# Nanobody mutations against the Occultella YdhG-like domain-containing protein

Target, the YdhG-like domain-containing protein from Occultella: MGGRVEDVTGGLDAPVREIVQRLRDLVAGTIPQVLEEPDPASGLIGYSFKPGTYTFLVAGIAPHTAHVNLMFARGAELADHDPGELLEGTGKRARHIRFVTATDVDRPGIQELLAEAARRTPRP

Starting nanobody, numbered sequentially along the chain: QLQLVESGGGLVQAGGSMRLSCAASRNNSRMTLGWHRQAPGKQRELVAKIIDEDTAAADSVKGRFTISRDNTKNTVYLQMNSLKVEDTAVYYCAALDFFFALEYWGQGTQVTVSS

Predicted starting complex, target first:
């Protein structure tokens, strides 16, 4: 079942919601063909070239009580494009960037990582 | 918080067919879904998996078992044909969320193949 963004963000404190909105704007601005897919059950706003799939999944916004993670499905492949060492995580493929304040969205390198993630993601 | 419930198991004669179902408590379309089995005294082994539309099966069941999914029902299936006594096992449904590095498992359903 698809959801609405407010079903993901409705219980969050205002600072966390601001980070989410800033990241939503950044993703849409960086990857204009990408489709936004709210997934309240997973606590995620997904971004893919075909909703409901893993193969075409680019990124996701996963809010928490006091921070937001920007998740990259192919984050392990992005290391050579991350001179600021923004990516965290130990999974086989996924990585994330952690955001505690809205100004964390202004850090250099985030947009370039999103663009590279999109370029590496297959199209349907 | 994903629950998986297997059904469709039971007793079947060798050479027969059986279809297992695994219903998920919510949408899992972006997850890797799979069937595993554990025979008495053996380790659990992968039987078949599906990622989006791509499937793979263990060599021991290729050509006999087919995994499929219906995302409108949040359900994955295992069609088992030409069953052999060695297919006797508890069959487990699994969903793997590589995005969050999470695994979900069902409680299992018994399949018994009699000669």
């Amino acid at each position: 079942m698809g959801g609405r963004v407010e079903d993901v963000t409705g219980g969050l404190d205002a600072p966390v919601r601001e980070i989410v909105q800033r990241l939503r704007d950044l993703v849409a601005g960086t990857i204009p063909q990408v489709l936004e897919e709210p997934d309240p059950a997973s606590g995620l706003i997904g971004y893919s070239f075909k909703p409901g799939t893993y193969t075409f999944l680019v990124a996701g916004i996963a809010p928490h009580t006091a921070h937001v993670n920007l998740m990259f499905a192919r984050g392990a492949e992005l290391a050579d494009h991350d001179p600021g060492e923004l990516l965290e995580g130990t999974g086989k493929r996924a990585r994330h960037i952690r955001f505690v304040t809205a100004t964390d969205v202004d850090r250099p390198g985030i947009q370039e990582l999103l663009a590279e993630a999109a370029r590496r993601t297959p199209r349907p | 918080q994903l629950q998986l419930v297997e059904s469709g198991g039971g007793l079947v004669q060798a050479g027969g067919s059986m279809r297992l179902s695994c219903a998920a408590s919510r949408n899992n379309s972006r997850m890797t879904l799979g069937w595993h089995r554990q025979a008495p005294g053996k380790q659990r082994e992968l039987v078949a998996k599906i990622i989006d539309e791509d499937t793979a099966a263990a060599d021991s069941v290729k050509g006999r078992f087919t995994i499929s999914r219906d995302n409108t029902k949040n359900t994955v299936y295992l069609q088992m044909n030409s069953l052999k006594v060695e297919d006797t096992a508890v069959y487990y449904c699994a969903a793997l969320d590589f995005f969050f590095a999470l695994e979900y498992w069902g409680q299992g359903t018994q399949v018994t193949v009699s000669s």

All structures and effects on binding are a computational model's plausible guesses, not measurements.

## Leucine in place of Phe98, asparagine in place of Ala101

This pair of CDR3 mutations is evaluated for its effect on binding, and the predicted call is favorable. Leu98 rests against the target's Tyr54 as the phenylalanine does, so that contact seems not to need an aromatic ring. Ala101 has no steady partner, whereas Asn101 grazes the target's loop at Gly91 and Lys92. Either mutation could account for the gain. Both are carried into the template, the best design so far, from which each new mutant is made.

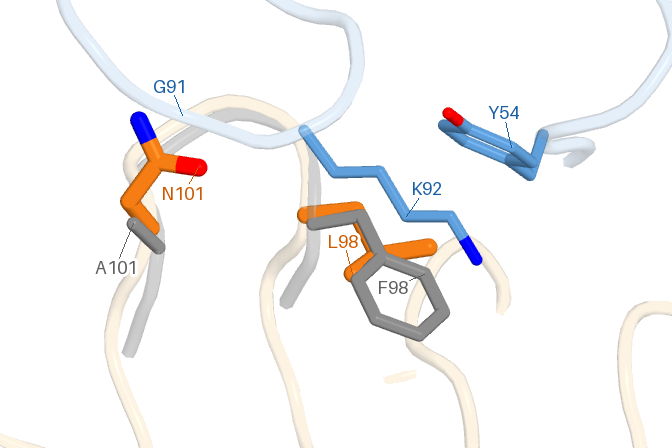
Leu98 and Asn101 with target Tyr54, Gly91 and Lys92, showing old side chains in gray, new ones in orange and target residues in blue. Each close-up shows one of several predicted models, with close polar atoms joined by dashes; some don't hold up in repeat predictions, and the text doesn't count them.

## Tyrosine in place of Asp52

Within the binder, the change to Tyr52 greatly decreases predicted affinity. Asp52, in CDR2, lies against the target's Thr53 and Tyr54 and hydrogen-bonds to Thr55 and to the backbone of Tyr54 and Thr55. The mutant cannot be placed reliably on the target. A compact carboxylate probably suits this loop's hydrogen-bond donors in a way a bulky ring cannot. The template keeps Asp52.

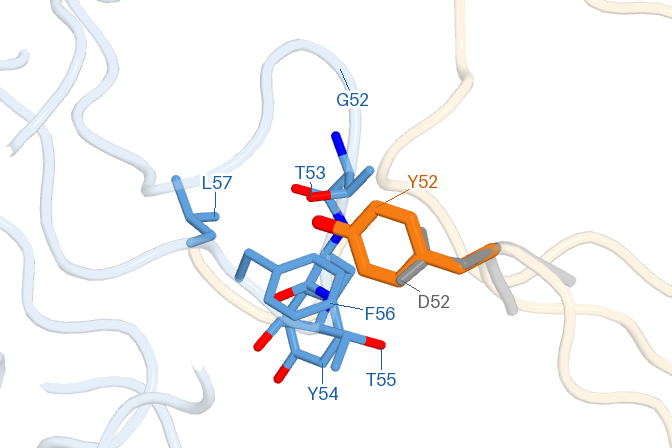
Tyr52, laid onto the template's pose, with target residues Gly52 through Leu57.

## Leucine in place of Phe99

With Leu99 present, the binder's hold on the target is expected to tighten. Phe99, in CDR3, covers a largely hydrophobic target patch formed by Leu44, Leu57, Ala59, Gly60, Met71, Phe72 and Ala73. Leucine keeps only Leu44, Leu57, Met71 and Ala73. The smaller, branched side chain may settle more comfortably there, which suggests that fit matters more than the area touched. Leu99 joins the template.

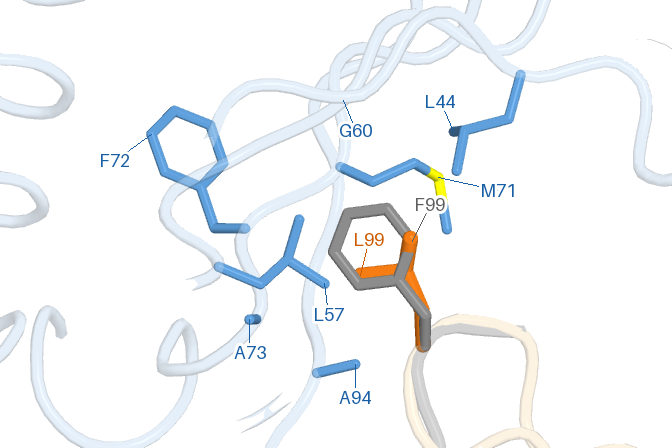
Leu99 with target residues including Leu44, Leu57, Met71 and Ala73.

## Glutamine in place of Arg30, leucine in place of Phe100

For binding to the target, Gln30 with Leu100 is predicted to be strongly detrimental. Arg30, in CDR1, forms a salt bridge with the target's Asp39, hydrogen-bonds to Ser42 and leans on Thr53. Glutamine touches Gly52 and Thr53 and hydrogen-bonds to Glu37 and the Thr53 backbone, but has no charge to pair with Asp39. Meanwhile, Phe100 spans the target's Leu44, Ala62 and Met71, and leucine reaches only Leu44. Both losses may contribute, and neither mutation is kept.

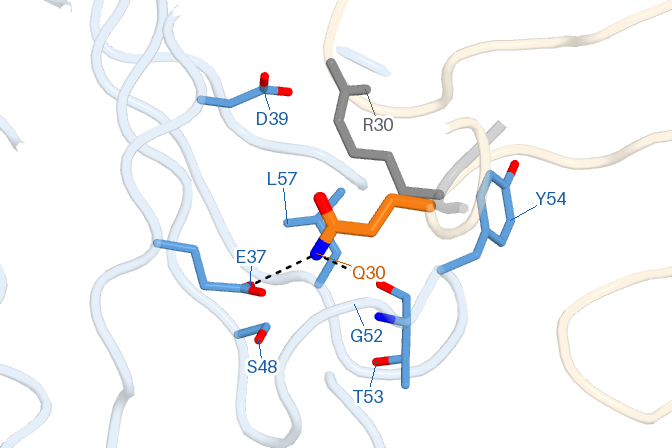
Gln30 with target residues including Glu37, Asp39, Gly52 and Thr53.

## Leucine in place of Asp52, isoleucine in place of Leu98

Against the target, the form with Leu52 and Ile98 is predicted to perform far worse than the template, and it is set aside. No dependable binding arrangement emerges. A leucine side chain cannot make Asp52's hydrogen bonds to the target's Tyr54 and Thr55, which is a likely cause. Isoleucine branches closer to the backbone than Leu98 and might also fit Tyr54 less well.

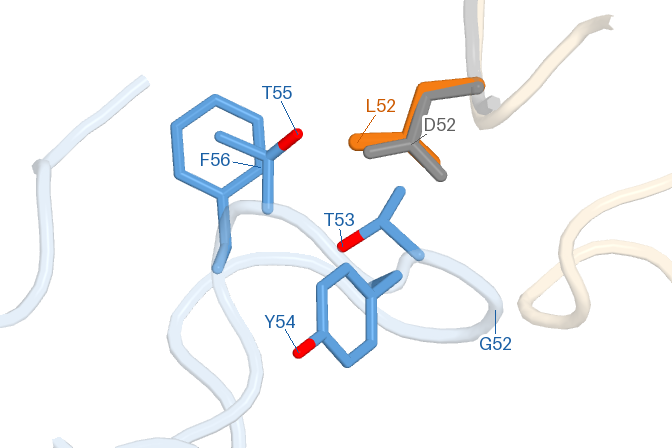
Leu52, superimposed on the template's pose, with target residues Gly52 through Phe56.

## Serine in place of Arg26, asparagine in place of Asp52

Ser26 and Asn52 are evaluated together, and the computed call is highly unfavorable. The binder's position becomes uncertain. In the template, Arg26 of CDR1 meets a target helix, touching Ala41 and hydrogen-bonding to Ser42, and serine may be too short to do so. Asparagine keeps the size of Asp52 but loses its charge and trades an acceptor oxygen for a donor group. The effects cannot be separated, and the template stands.

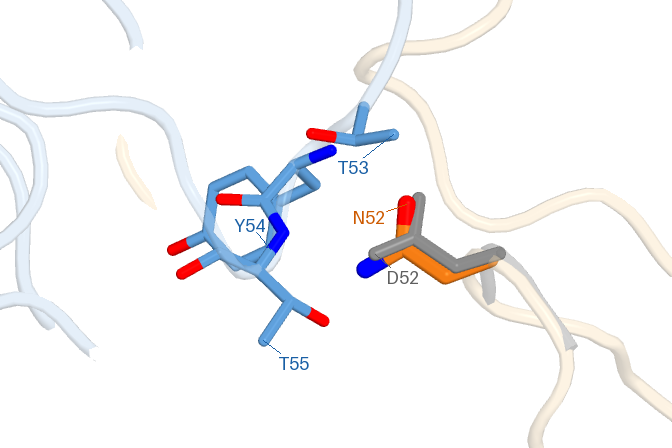
Asn52, overlaid on the template's pose, with target Thr53, Tyr54 and Thr55.

## Leucine in place of Arg26, threonine in place of Asp52

The change to Leu26 and Thr52 sharply decreases the binder's modelled affinity and yields no trustworthy complex. Leucine cannot reproduce Arg26's hydrogen bond to the target's Ser42. Threonine is polar, but its hydroxyl is probably a poor substitute for a carboxylate beside the target's Tyr54 and Thr55. Either could be responsible, and both are dropped.

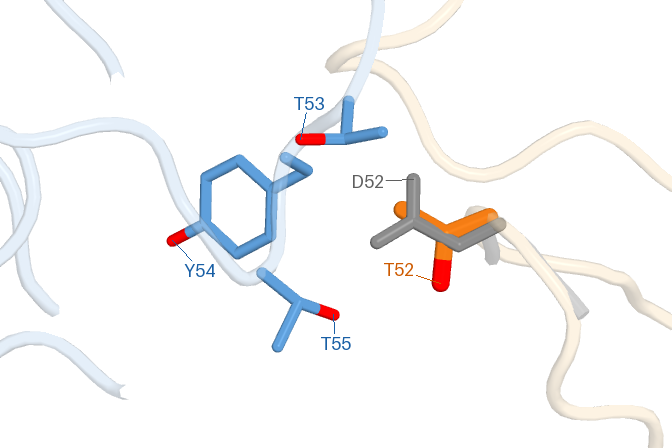
Thr52, laid onto the template's pose, with target Thr53, Tyr54 and Thr55.

## Isoleucine in place of Arg26, asparagine in place of Arg30

With Ile26 and Asn30 present, the binder's hold is expected to loosen drastically, and its placement is unresolved. In the template, both arginines hydrogen-bond to the target's Ser42, and Arg30 also pairs with Asp39. Shorter, neutral side chains plausibly weaken this polar attachment of CDR1, though each mutation's share is unknown. Both arginines stay.

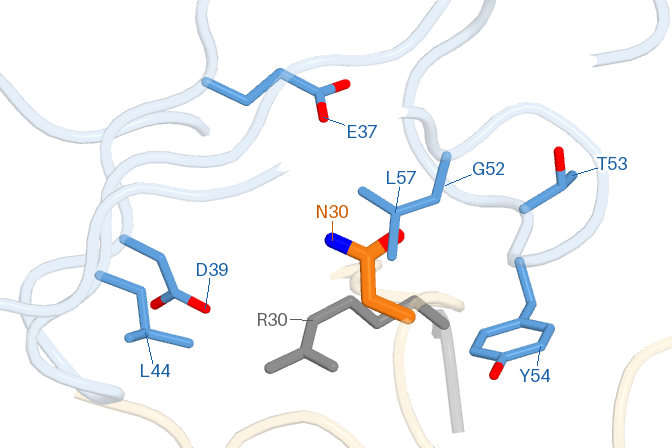
Asn30 with target residues including Glu37, Asp39 and Thr53.

## Asparagine in place of Arg26, lysine in place of Arg30

For predicted binding, Asn26 with Lys30 is severely detrimental, leaving no reliable picture of the contacts. Lysine preserves the positive charge that pairs with the target's Asp39, but lacks arginine's flat guanidinium group, which can bond in several directions. That difference may matter, but so may the loss of Arg26 beside the target's Ala41 and Ser42. The template is unchanged.

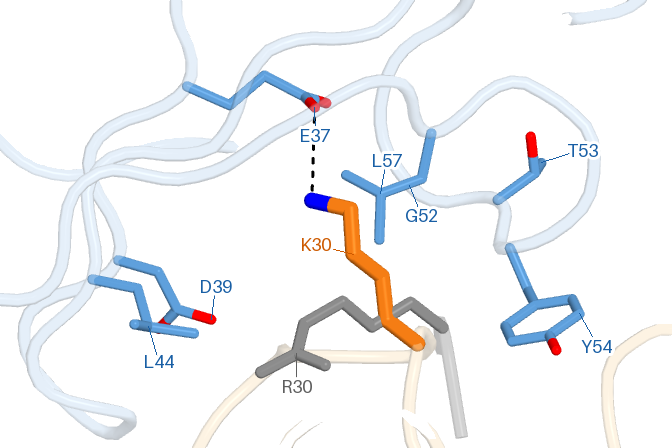
Lys30 with target residues including Glu37, Asp39 and Thr53.

## Methionine in place of Arg30

The Met30 form is computed to perform far worse than the template and is discarded. Its docking is uncertain even with Arg26 intact. Methionine is long and flexible like arginine, but uncharged. This single mutation therefore suggests that the arginine's polar tip, which meets the target's Asp39 and Ser42, matters more than length alone.

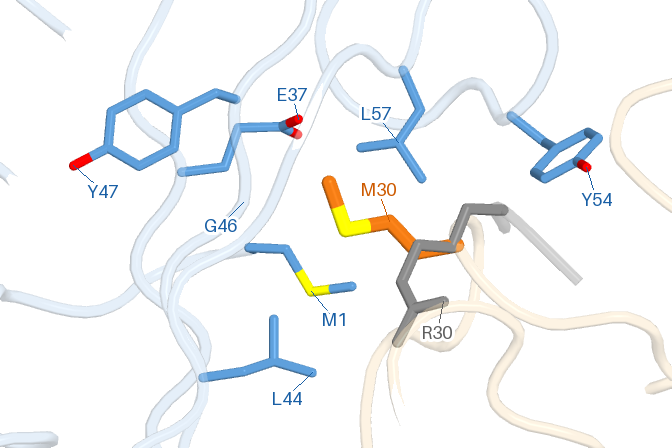
Met30 with target residues including Glu37, Leu44, Tyr54 and Leu57.

## Leucine in place of Ile51

Leu51 is evaluated for its effect on binding, and the predicted call is neutral. Both isomers sit against the target's Tyr54 from CDR2. Elsewhere, the binder's Arg30 gains a salt bridge to Glu37 and contact with Gly52 but gives up its hydrogen bond to Ser42. The binder's Asn101 settles against Gly91, while its Asp52 loses its packing against Tyr54. These shifts may roughly cancel, and the template retains Ile51.

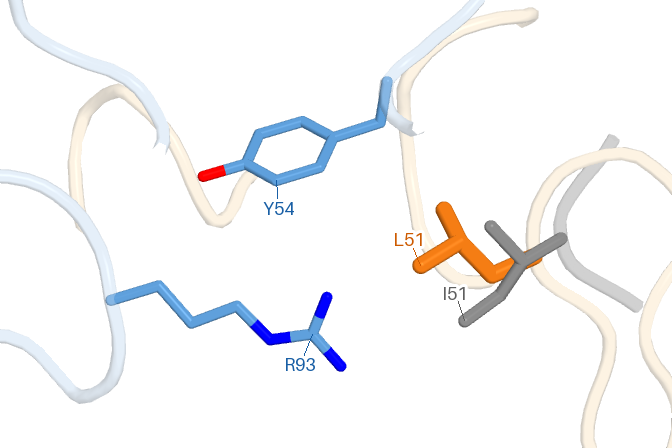
Leu51 with target Tyr54 and Arg93.

## Tryptophan in place of both Asp52 and Leu99

Within the binder, the change to Trp52 and Trp99 greatly lowers expected affinity, and no convincing complex is found. Trp52 removes the carboxylate that bonds to the target's Tyr54 and Thr55. Trp99 may crowd the target patch around Leu57 and Met71, consistent with leucine outperforming phenylalanine there. Neither effect is isolated, and neither mutation is carried forward.

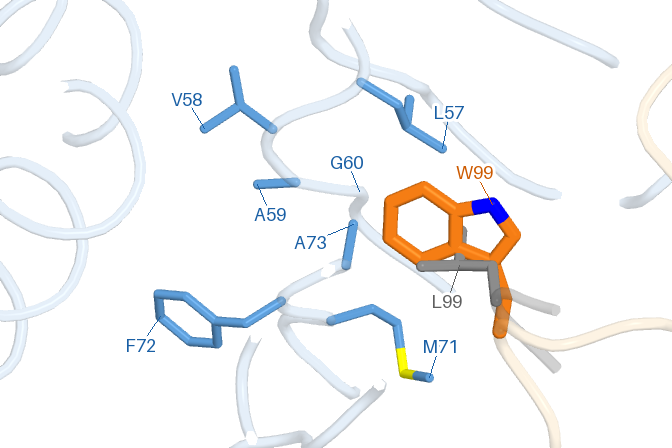
Trp99 with target residues including Leu57, Ala59, Met71 and Ala73.

## Tyrosine in place of Arg26

With Tyr26 present, the binder's hold is predicted to loosen greatly. Like arginine, tyrosine touches the target's Ala41 and hydrogen-bonds to Ser42, so the contacts do not explain the drop. Arginine's charge or flexibility may contribute something they do not capture. The template keeps Arg26.

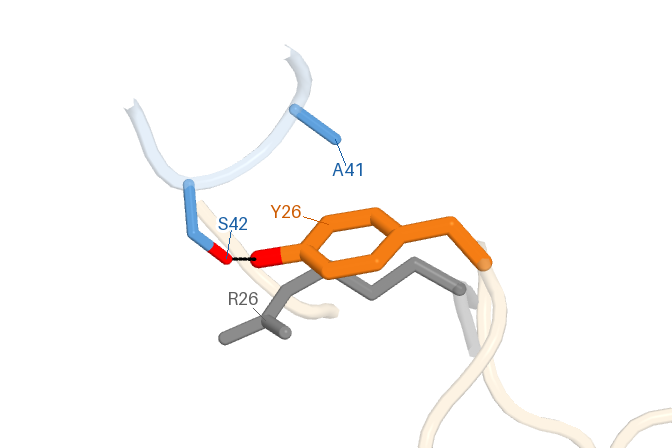
Tyr26 with target Ala41 and Ser42.

## Isoleucine in place of Arg30

For binding to the target, Ile30 is modelled as highly detrimental, and the binder's orientation is left in doubt. A branched hydrocarbon can supply neither the salt bridge to the target's Asp39 nor the hydrogen bond to Ser42. As with methionine, a nonpolar side chain appears ill suited to this acidic spot. Arg30 remains.

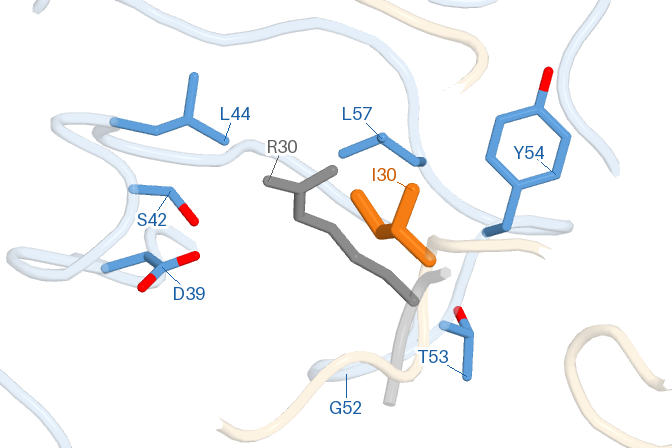
Ile30, overlaid on the template's pose, with target residues including Asp39, Ser42 and Thr53.

## Lysine in place of Leu102

Against the target, the Lys102 form is predicted to perform on a par with the template. Neither side chain at this CDR3 position makes lasting contact with the target, which probably explains why exchanging a hydrophobic residue for a charged one matters so little. The mutation is not adopted.

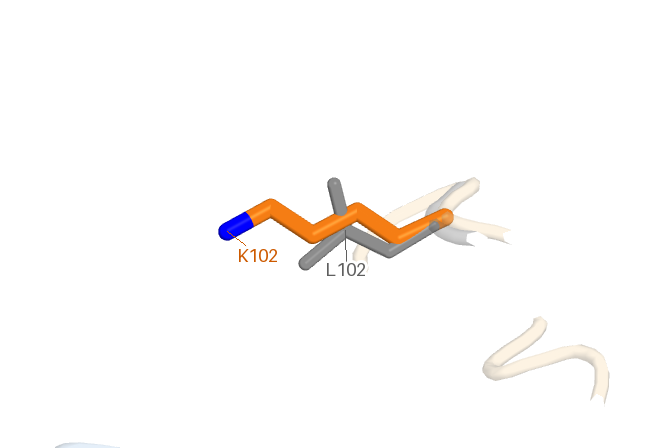
Lys102, with no target residue close enough to be drawn.

## Leucine in place of Ser29, phenylalanine in place of Asp52

Leu29 and Phe52 are evaluated together, and the computed call is very unfavorable, with no well-defined binding mode. The binder's Ser29 touches the target's Gly52 and hydrogen-bonds to its backbone, while the binder's Asp52 bonds further along the same loop. Nonpolar replacements presumably undo both attachments. Since tyrosine alone at binder position 52 is already very costly, this says little about Leu29. The template stands.

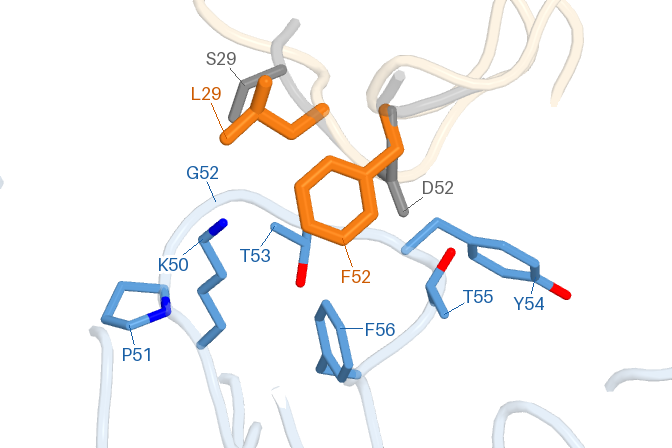
Phe52 and Leu29, laid onto the template's pose, with target residues Lys50 through Phe56.

## Aspartate in place of Asn101

The change to Asp101 leaves the binder's predicted affinity about the same. Asn101 only brushes the target's Gly91, and aspartate lightly touches Gly91 and Lys92. No salt bridge forms with that lysine, so the new charge seems too loosely placed to help. Asn101 stays.

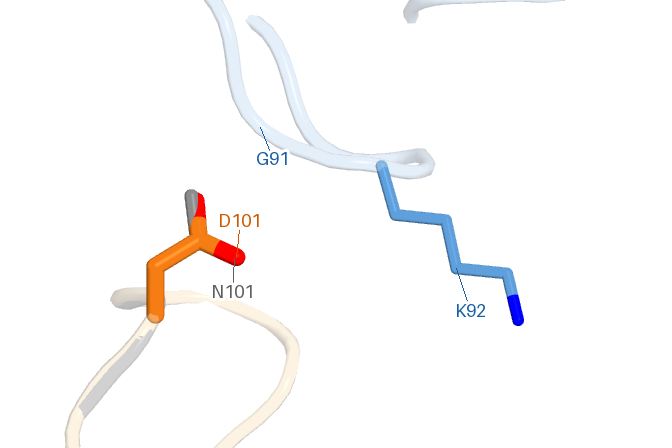
Asp101 with target Gly91 and Lys92.

## Glutamate in place of Thr32, leucine in place of Ile51

Provided Glu32 and Leu51 are both present, the binder's hold is expected to tighten. Neither threonine nor glutamate at CDR1 position 32 has a steady target partner, and Leu51 keeps the contact with the target's Tyr54. The binder's Arg30 gains a salt bridge to Glu37 and contact with Gly52 while losing its bond to Ser42. Its Arg26 and Asp52 lose their packing against Ala41 and Tyr54 respectively, and its Lys49 comes near the target's like-charged Lys92.

Leu51 alone is neutral and shows the same Arg30 shift, so the gain appears to need Glu32, alone or in combination with Leu51. The contacts do not reveal why. Both mutations enter the template.

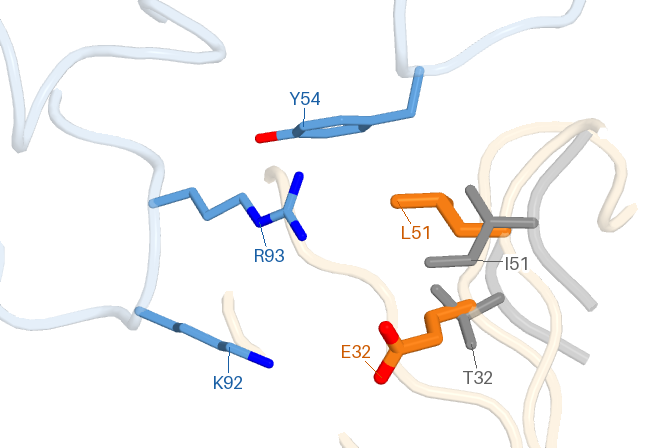
Leu51 and Glu32 with target Tyr54, Lys92 and Arg93.

## The final design and what the target favors

The best design carries Glu32, Leu51, Leu98, Leu99 and Asn101. It is predicted to bind far better than the starting nanobody, and its interface is modelled with confidence.

Final sequence: QLQLVESGGGLVQAGGSMRLSCAASRNNSRMELGWHRQAPGKQRELVAKILDEDTAAADSVKGRFTISRDNTKNTVYLQMNSLKVEDTAVYYCAALDLLFNLEYWGQGTQVTVSS

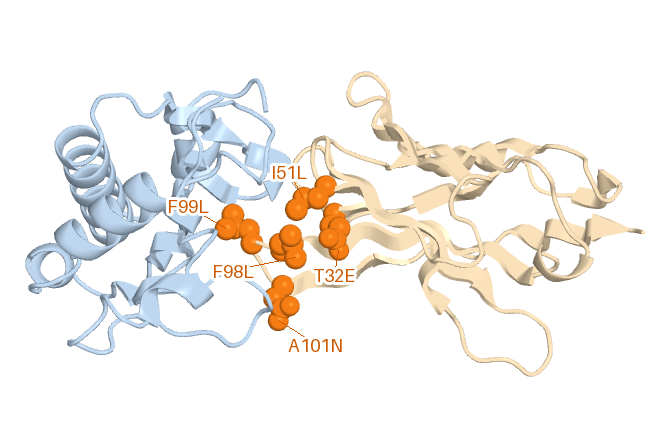
The whole final complex, with the target in pale blue, the binder in pale orange and side chains that differ from the start as orange spheres.

The predictions favor polar anchors alongside hydrophobic packing. In CDR1, they favor Arg30 facing the target's acidic Glu37 and Asp39, and Arg26 reaching Ser42. In CDR2, they favor the small, charged Asp52, bonded to the target loop at Tyr54 and Thr55. The binder's Ser29 also bonds to that loop, though it is never changed alone.

For packing, leucine is preferred to phenylalanine at binder position 99, against the target's Leu44, Leu57, Met71 and Ala73. The binder's Phe100 covers Leu44, Ala62 and Met71 and seems worth keeping, although its only replacement comes with the loss of Arg30. Medium-sized aliphatic residues at binder positions 51 and 98 suit the target's Tyr54. Glu32 is favored alongside Leu51, and positions 101 and 102 tolerate the charges tried without gain.

The mutations to avoid are replacements of the binder's Arg26, Arg30 or Asp52, and probably added bulk at position 99. Every mutant lacking one of those charged anchors is predicted to bind far worse.